# Side-chain swaps in an antibody Fv against the KAT2A bromodomain

The target was the bromodomain of human histone acetyltransferase KAT2A: KDPDQLYTTLKNLLAQIKSHPSAWPFMEPVKKSEAPDYYEVIRFPIDLKTMTERLRSRYYVTRKLFVADLQRVIANCREYNPPDSEYCRCASALEKFFYFKLKEG

The starting Fv, numbered sequentially along each chain, was: VH: EVQLVQSGAEVKKPGSSVKVSCKASGGDFRRYITSWVRQAPGQGLEWMGGIIPLLGIINYAQKFQGRVTITADESTSTAYMELSSLRSEDTAVYYCARLLARSYYTDIWGQGTLVTVSS VL: NFMLTQPHSVSESPGKTVTISCTRSSGSIDYKDIYWYQQRPGSAPTTVIYRASRRPSGVPDRFSGSIDSSSNSASLTISGLKTEDEADYYCQSYDAGKRRGVFGGGTKLTVL

Folding the sequences together gives this model.
Amino acid sequence: KDPDQLYTTLKNLLAQIKSHPSAWPFMEPVKKSEAPDYYEVIRFPIDLKTMTERLRSRYYVTRKLFVADLQRVIANCREYNPPDSEYCRCASALEKFFYFKLKEG
Amino acid sequence: EVQLVQSGAEVKKPGSSVKVSCKASGGDFRRYITSWVRQAPGQGLEWMGGIIPLLGIINYAQKFQGRVTITADESTSTAYMELSSLRSEDTAVYYCARLLARSYYTDIWGQGTLVTVSS
Amino acid sequence: NFMLTQPHSVSESPGKTVTISCTRSSGSIDYKDIYWYQQRPGSAPTTVIYRASRRPSGVPDRFSGSIDSSSNSASLTISGLKTEDEADYYCQSYDAGKRRGVFGGGTKLTVL
């Protein structure tokens, strides 16, 4: 596959994900001041800002790497937060959205 | 250093309303959850409701639905709780508490506001 | 819809260990939303345990918390009891479905 075509596709997808109303919990790394134990519980943190930096540096040489990071955003949220919390509700809505967008194209 | 400073004690008649303020010093007021909890004399803690200013989300305990109004003023970092149609059973100390957004850890409680409803 | 049940009171001598239970009536207890508060007479509560077992900065390590899934309960354990530990202790769980906190009824700890 054309590397520049993949880059453009993933850039557009990430922009749509970041614009989603349920993306707000995942926009930046979790602040320790808001969750003092977060980085003791979550061993492989990831967020949408870090994904943006990885995209810019061409880390996503495959679609699979990009999807894996998105899945980890969701999985980390479910590991840390209570199941029916506002954060887990956002995670489920965002997950539904990005799987829908992945099917489109 | 973050502190929650509440308004002073109030004495109210049945049927009236009370509005308690809770001013936060420091931190990003929008990102914290402000919770309201009351404690009647000799009784346990009772959750009344909370507000997440960043999301515009306000939740009330069902017991207080229709009588309680929780608001926030981001420009002054102040949350408010108003309880209407007061009864003698509403005599209690009313606390505001700050919950960290991600962990729901309550790191600061206000000093409490005694509201006395005298018949 | 669930309740948190605590013993009404517990007592123990200075230097000893006490455990206060907090049993959830329905639905599985989850460490992510269990909190413990200490309230001394005339004072606002303070957090001594969050997320079942984590201690806030400044809370002595003689305070610890745990979960027992088989009994659907959480426990607050205070070792090396001091007279200053005499207080009311409340467990809390956040009911994410109804977006509200659920408090246990509280436990009066007497240090004799």
């Amino acid at each position: 596959k054309d590397p520049d075509q993949l880059y453009t596709t993933l850039k557009n997808l990430l922009a749509q994900i970041k614009s989603h109303p349920s993306a707000w919990p995942f926009m930046e790394p979790v602040k320790k001041s808001e969750a003092p134990d977060y980085y003791e519980v979550i061993r492989f943190p990831i967020d949408l800002k870090t994904m943006t930096e990885r995209l810019r540096s061409r880390y996503y040489v495959t679609r699979k790497l990009f999807v894996a990071d998105l899945q980890r955003v969701i999985a980390n949220c479910r590991e840390y937060n209570p199941p029916d919390s506002e954060y887990c509700r956002c995670a489920s809505a965002l997950e539904k959205f990005f799987y829908f967008k992945l099917k489109e194209g | 250093e973050v502190q929650l400073v509440q308004s002073g004690a109030e004495v109210k008649k049945p049927g009236s309303s009370v509005k308690v303020s809770c001013k936060a010093s420091g931190g990003d007021f929008r990102r914290y959850i402000t919770s309201w909890v009351r404690q009647a004399p000799g009784q346990g803690l009772e959750w009344m409701g909370g507000i997440i200013p960043l999301l515009g989300i306000i939740n009330y305990a069902q017991k207080f639905q229709g009588r309680v109004t929780i608001t926030a003023d981001e420009s002054t970092s102040t949350a408010y709780m108003e309880l209407s149609s007061l009864r003698s059973e509403d005599t209690a100390v009313y606390y505001c508490a700050r919950l960290l957004a991600r962990s729901y850890y309550t790191d600061i409680w206000g000093q409490g506001t005694l509201v006395t409803v005298s018949s | 819809n669930f309740m948190l049940t605590q013993p009404h009171s517990v007592s123990e001598s200075p230097g000893k260990t006490v455990t206060i239970s907090c049993t959830r009536s329905s639905g599985s207890i989850d460490y992510k939303d269990i909190y413990w508060y200490q309230q001394r007479p005339g004072s606002a509560p303070t957090t001594v345990i969050y997320r079942a077992s984590r201690r806030p900065s400044g809370v002595p390590d003689r305070f610890s918390g745990s979960i027992d899934s088989s009994s659907n309960s959480a426990s607050l354990t205070i070792s090396g009891l001091k007279t200053e530990d005499e207080a009311d202790y409340y467990c809390q769980s956040y009911d994410a479905g109804k977006r509200r906190g659920v408090f246990g009824g509280g436990t009066k700890l007497t240090v004799l």

All structures and binding outcomes described here were computed, and none was measured.

1. The VH I57L/L100P mutant was predicted to lose affinity relative to the starting design, which served as the first template. VH L100, in CDR-H3, had rested against target E34 and P36, whereas proline reached only E34. In CDR-H2, VH L57 only grazed target E86, where isoleucine had packed. VH R102 also lost its salt bridge to target E34. Proline restricts the backbone and may have distorted the loop, but the two swaps were not separated here.

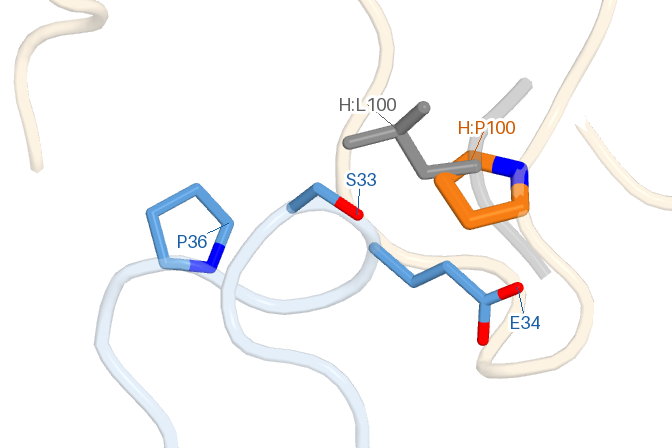
VH L100P is shown beside target S33, E34 and P36, with the old side chain gray, the new one orange and target residues blue. Dashes in these pictures mark polar contacts in a single prediction; the discussion ignores those that don't recur across predictions.

2. The VH I57L/VL A96S mutant, modelled with the target, seemed about as strong a binder as the template. This time VH L57 kept the packing against target E86. In CDR-L3, alanine had lain against target D84 and S85, and serine hydrogen-bonded to their backbones. A backbone bond to target R89 passed from VL G97 to VL S96, while VH R102 and Y104 came away from target Y87. Gains and losses may have cancelled, and neither swap was kept.

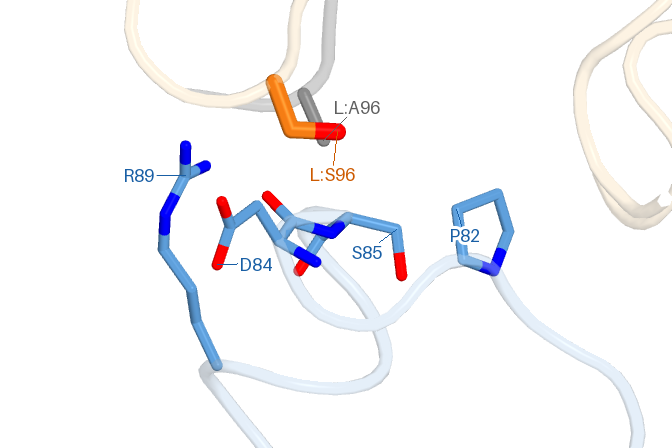
VL A96S is shown with target P82, D84, S85 and R89.

3. In the prediction, VH L55V with VL D33V/R99N left the Fv binding slightly more tightly. Both valines preserved existing packing, VH V55 against target W24 and VL V33 against target P82. VL R99 had formed a salt bridge with target E86 but sat near the like-charged target R89, and asparagine made no lasting contact. Relief of that repulsion, or a nonpolar neighbor for the proline, could explain the gain, though neither was tested alone. All three swaps entered the template.

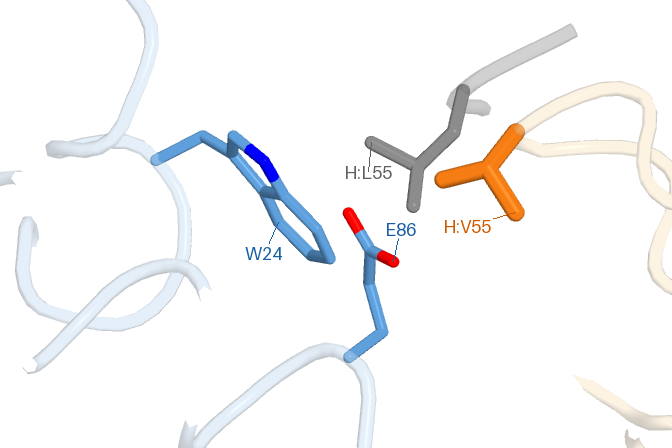
VH L55V is shown with target W24 and E86.

4. For the VH R102Y/VL N99Y mutant, predicted affinity fell relative to the template. VH R102, in CDR-H3, had bonded to the backbone of target P25, packed against V30, E34 and Y87, and paired its charge with E34. Tyrosine bonded to the backbones of target P25 and F26 but could not supply the salt bridge. VL Y99 spread across target D84, S85, E86 and R89, and the binding pose shifted. The new contacts apparently did not repay what was lost, and the template stayed.

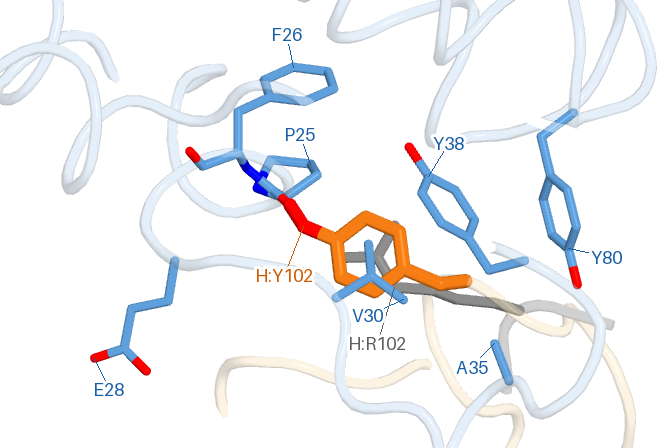
VH R102Y is shown with target P25, F26, E28, V30, A35, Y38 and Y80.

5. As modelled, VH R102F with VL Y50H/R54H probably made binding weaker. Phenylalanine settled among target V30, A35, Y38, Y80, N81 and Y87, surroundings that suit a ring, but the salt bridge to target E34 was gone. VL R54, in CDR-L2, had paired with target D37 and E40, whereas histidine only brushed D37. VL H50 lost the tyrosine's faint contact with target P36 and D37. Extra packing may have been a poor trade for charge pairing, and the swaps were dropped.

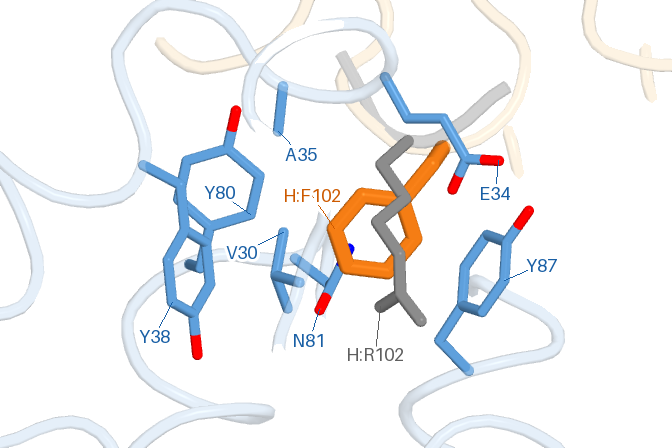
VH R102F is shown with target V30, E34, A35, Y38, Y80, N81 and Y87.

6. The VL Y50R/R54Y mutant was predicted to lose affinity for the target. The swaps exchanged the places of an arginine and a tyrosine. VL Y54 still lay against target D37, without the salt bridges to D37 and E40. VL R50, in the framework, packed against target P36 and formed no replacement bridge. This suggested that the acidic patch needed a positive charge in a particular place, and the template was retained.

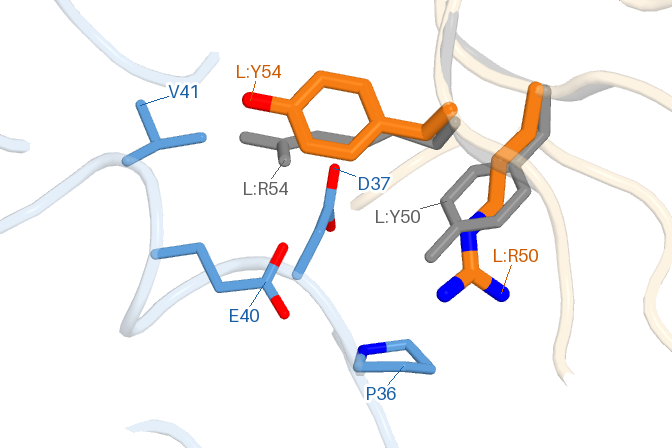
VL Y50R/R54Y is shown with target P36, D37, E40 and V41.

7. The VH L100T/VL R54H mutant, modelled in the complex, appeared to be a weaker binder. Threonine added a hydrogen bond to the backbone of target E34 but gave up leucine's contact with P36. VL H54 hydrogen-bonded to target D37 in place of arginine's salt bridges. Histidine is mostly uncharged at neutral pH, so it was plausibly a poorer partner for the acids, although either swap could have caused the decline. Neither was kept.

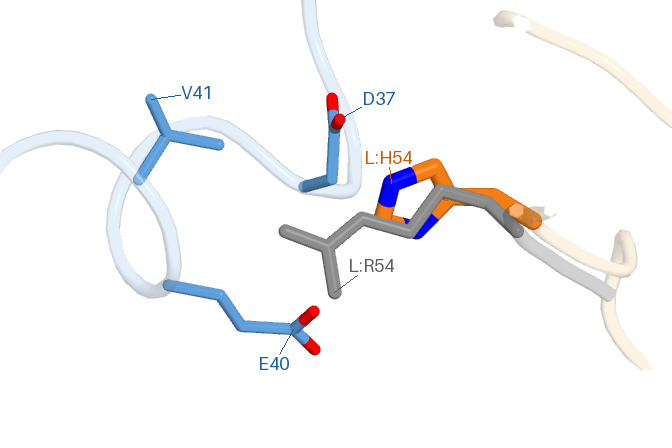
VL R54H is shown with target D37, E40 and V41.

8. By computation, VH R102Y/Y105E with VL A96G left the Fv binding far less tightly. In the template, VH R102 had paired with target E34, VH Y105 had covered target P36, and VL A96 had touched target P82 and S85. The mutant could not be placed reliably on the target, so no new contacts could explain the result. Removing a positive charge and adding a negative one near an acidic surface may have contributed. The template stood.

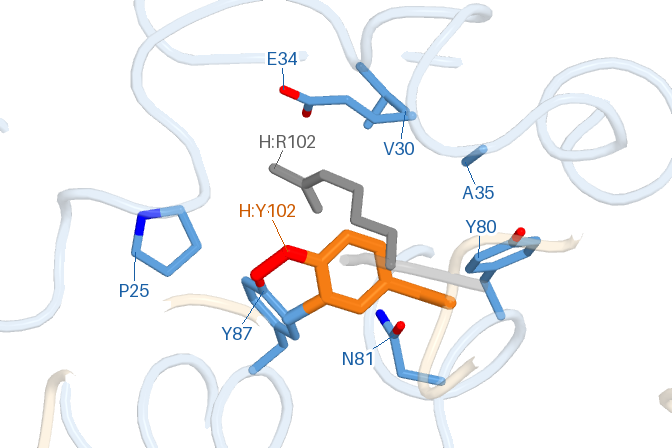
VH R102Y is shown with target P25, V30, E34, A35, Y80, N81 and Y87.

9. For the VH Y104S/VL K32N mutant, computed affinity fell sharply. VH Y104 had only skimmed target S85, but VL K32, in CDR-L1, had bonded to the backbones of target R78, E79 and N81 at the end of a helix. Exposed carbonyls at such a site suit lysine's long, positively charged side chain, and asparagine is shorter and neutral. That explanation remained tentative, because the swaps came together and no dependable pose emerged. Both were discarded.

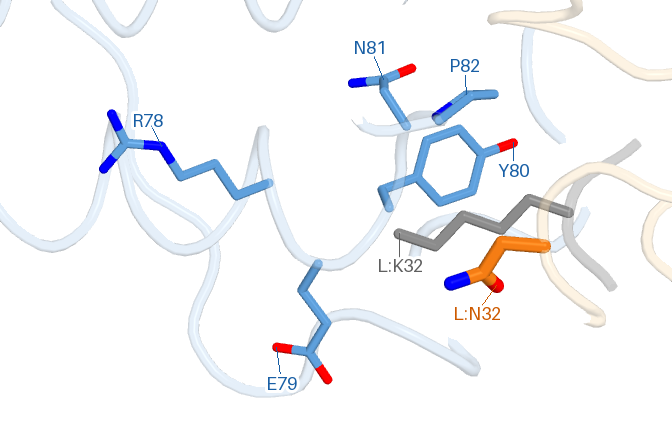
VL K32N is shown with target R78, E79, Y80, N81 and P82.

10. On this prediction, VH R102W/Y104S with VL G97Q made binding much weaker. Tryptophan contacted target P25, F26, V30, C77, Y80 and N81, yet lacked arginine's bond to P25 and its salt bridge to E34. VH S104 grazed target Y87, and VL Q97 firmed up glycine's marginal contacts with target D84 and R89. VL K32 meanwhile lost its hold on target R78 and Y80. The bulky ring may have disturbed its neighbors, but no swap could be singled out, and none was kept.

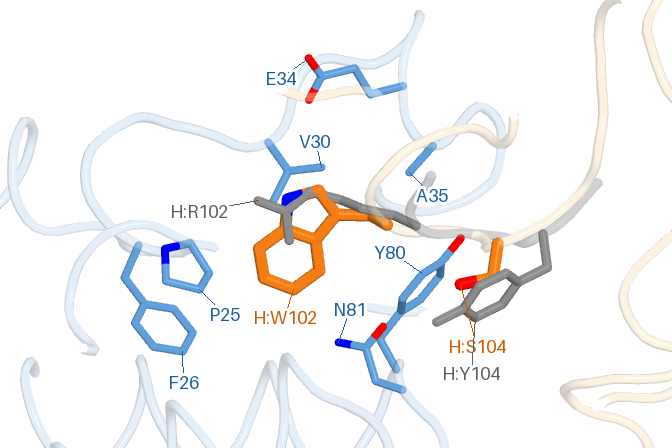
VH R102W/Y104S is shown with target P25, F26, V30, E34, A35, Y80 and N81.

11. The VH V55L mutant, which restored the starting residue, was predicted to gain a little affinity. Leucine packed against target W24 just as valine had, so the contacts did not explain the difference, although a longer side chain might fit the indole ring more closely. The result also suggested that the gain in mutant 3 had come from its VL swaps. VH L55 joined VL V33 and N99 in the template.

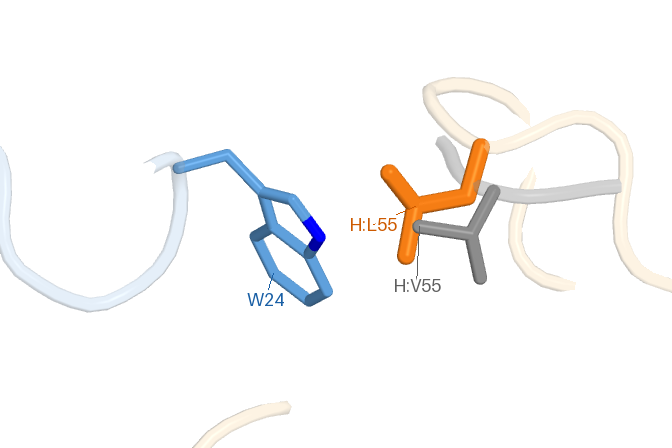
VH V55L is shown with target W24.

12. The VL N99Y mutant, modelled with the target, seemed a weaker binder. Asparagine had made no lasting contact, and tyrosine only brushed target E86. Elsewhere, VH R102 gained packing against target A35 and Y80 but lost its salt bridge to E34. The cost may therefore have been indirect, with a large ring in CDR-L3 altering how CDR-H3 sat. The template kept asparagine.

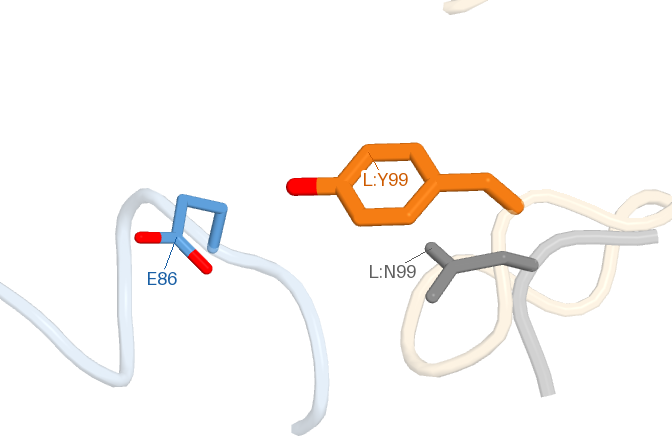
VL N99Y is shown with target E86.

13. In the model, VH R102Y alone left the Fv binding less tightly. Tyrosine preserved the bond to the backbone of target P25 and the packing against V30 and Y87. It lost the packing and salt bridge with target E34, and VH S103 lost its bond to that residue's backbone. With so much else preserved, this pointed to engagement of E34 as arginine's advantage, consistent with every aromatic swap tried there. Arginine stayed in the template.

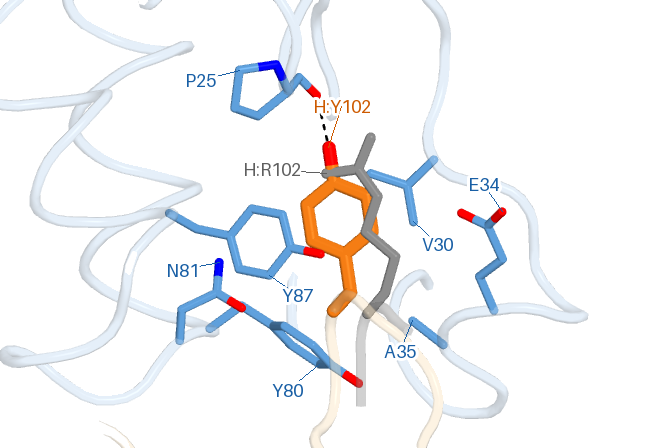
VH R102Y is shown with target P25, V30, E34, A35, Y80, N81 and Y87.

14. For the mutant combining VH A101S with VL A96N/N99Y, expected affinity dropped below the template's. VH S101 lost alanine's backbone hydrogen bond to target Y87. VL A96 had packed against target P82 and S85, whereas asparagine scarcely reached D84. VL Y99 gained a bond to the backbone of target E86, but VH Y105 came off target P36. The alanine sites may have suited small side chains, though VL N99Y had already been unfavorable alone. None of the swaps was kept.

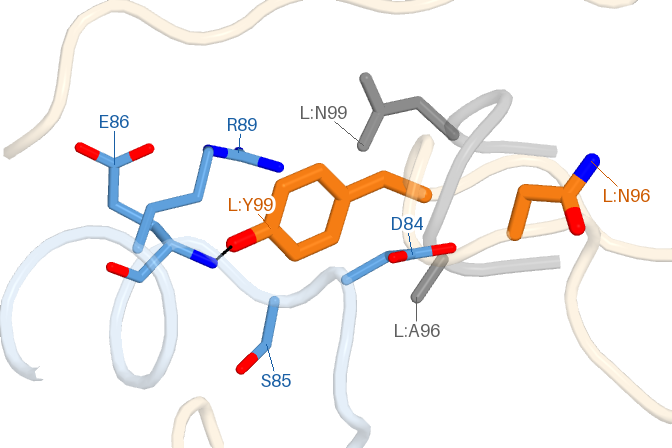
VL A96N/N99Y is shown with target D84, S85, E86 and R89, with the old binder laid onto the new pose.

15. On this prediction, VH I52F/L55V made binding stronger. VH I52, in CDR-H2, had made no stable contact, whereas phenylalanine lightly touched target Y87, and VH V55 still met target W24. VH A101 traded its hydrogen bond to target Y87 for packing, and VH R102 gained a backbone bond to target N81. Some contact with target E34 was lost, but the salt bridge survived. This mutant differed from mutant 3 only by VH I52F, which pointed to the ring as the source of the gain, perhaps through reseating CDR-H3. Both swaps were kept.

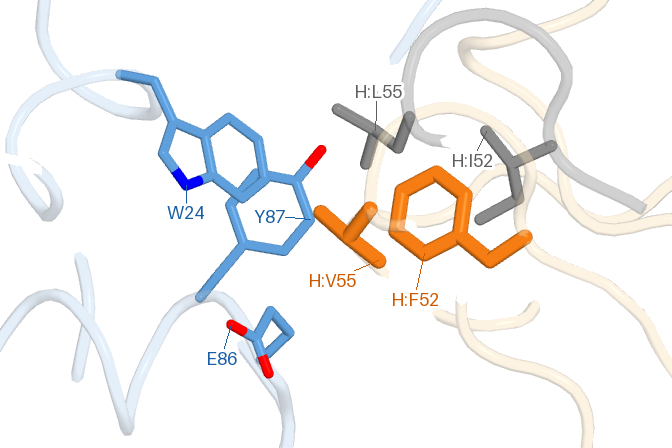
VH I52F/L55V is shown with target W24, E86 and Y87.

Mutant 15 was the best design overall, carrying VH I52F/L55V and VL D33V/R99N. It was predicted to bind far more strongly than the starting Fv, with moderate confidence in its modelled interface.

Its sequence was: VH: EVQLVQSGAEVKKPGSSVKVSCKASGGDFRRYITSWVRQAPGQGLEWMGGIFPLVGIINYAQKFQGRVTITADESTSTAYMELSSLRSEDTAVYYCARLLARSYYTDIWGQGTLVTVSS VL: NFMLTQPHSVSESPGKTVTISCTRSSGSIDYKVIYWYQQRPGSAPTTVIYRASRRPSGVPDRFSGSIDSSSNSASLTISGLKTEDEADYYCQSYDAGKNRGVFGGGTKLTVL

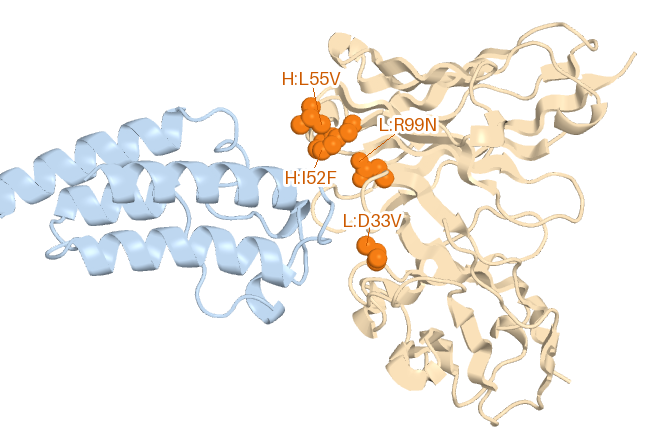
The whole final complex is shown with the target pale blue, the binder pale orange and the side chains that differ from the start as orange spheres.

Overall, the predictions favored long, positively charged side chains at specific sites: VH R102 for target E34 and the P25 backbone, VL R51 for target D37, VL R54 for target D37 and E40, and VL K32 for the backbones of target R78, E79 and N81. Around these they favored nonpolar packing, with VH F52 and A101 by target Y87, VH L100 on target P36, VL V33 on target P82, and VH L54 plus leucine or valine at VH 55 on target W24. They disfavored aromatic replacements for VH R102 and tyrosine at VL 99, even when these added contacts. On the less direct evidence of combined swaps, they also argued against removing the charge at VL 32 or VL 54, or replacing VH L100, Y104 or Y105 with smaller or more polar residues.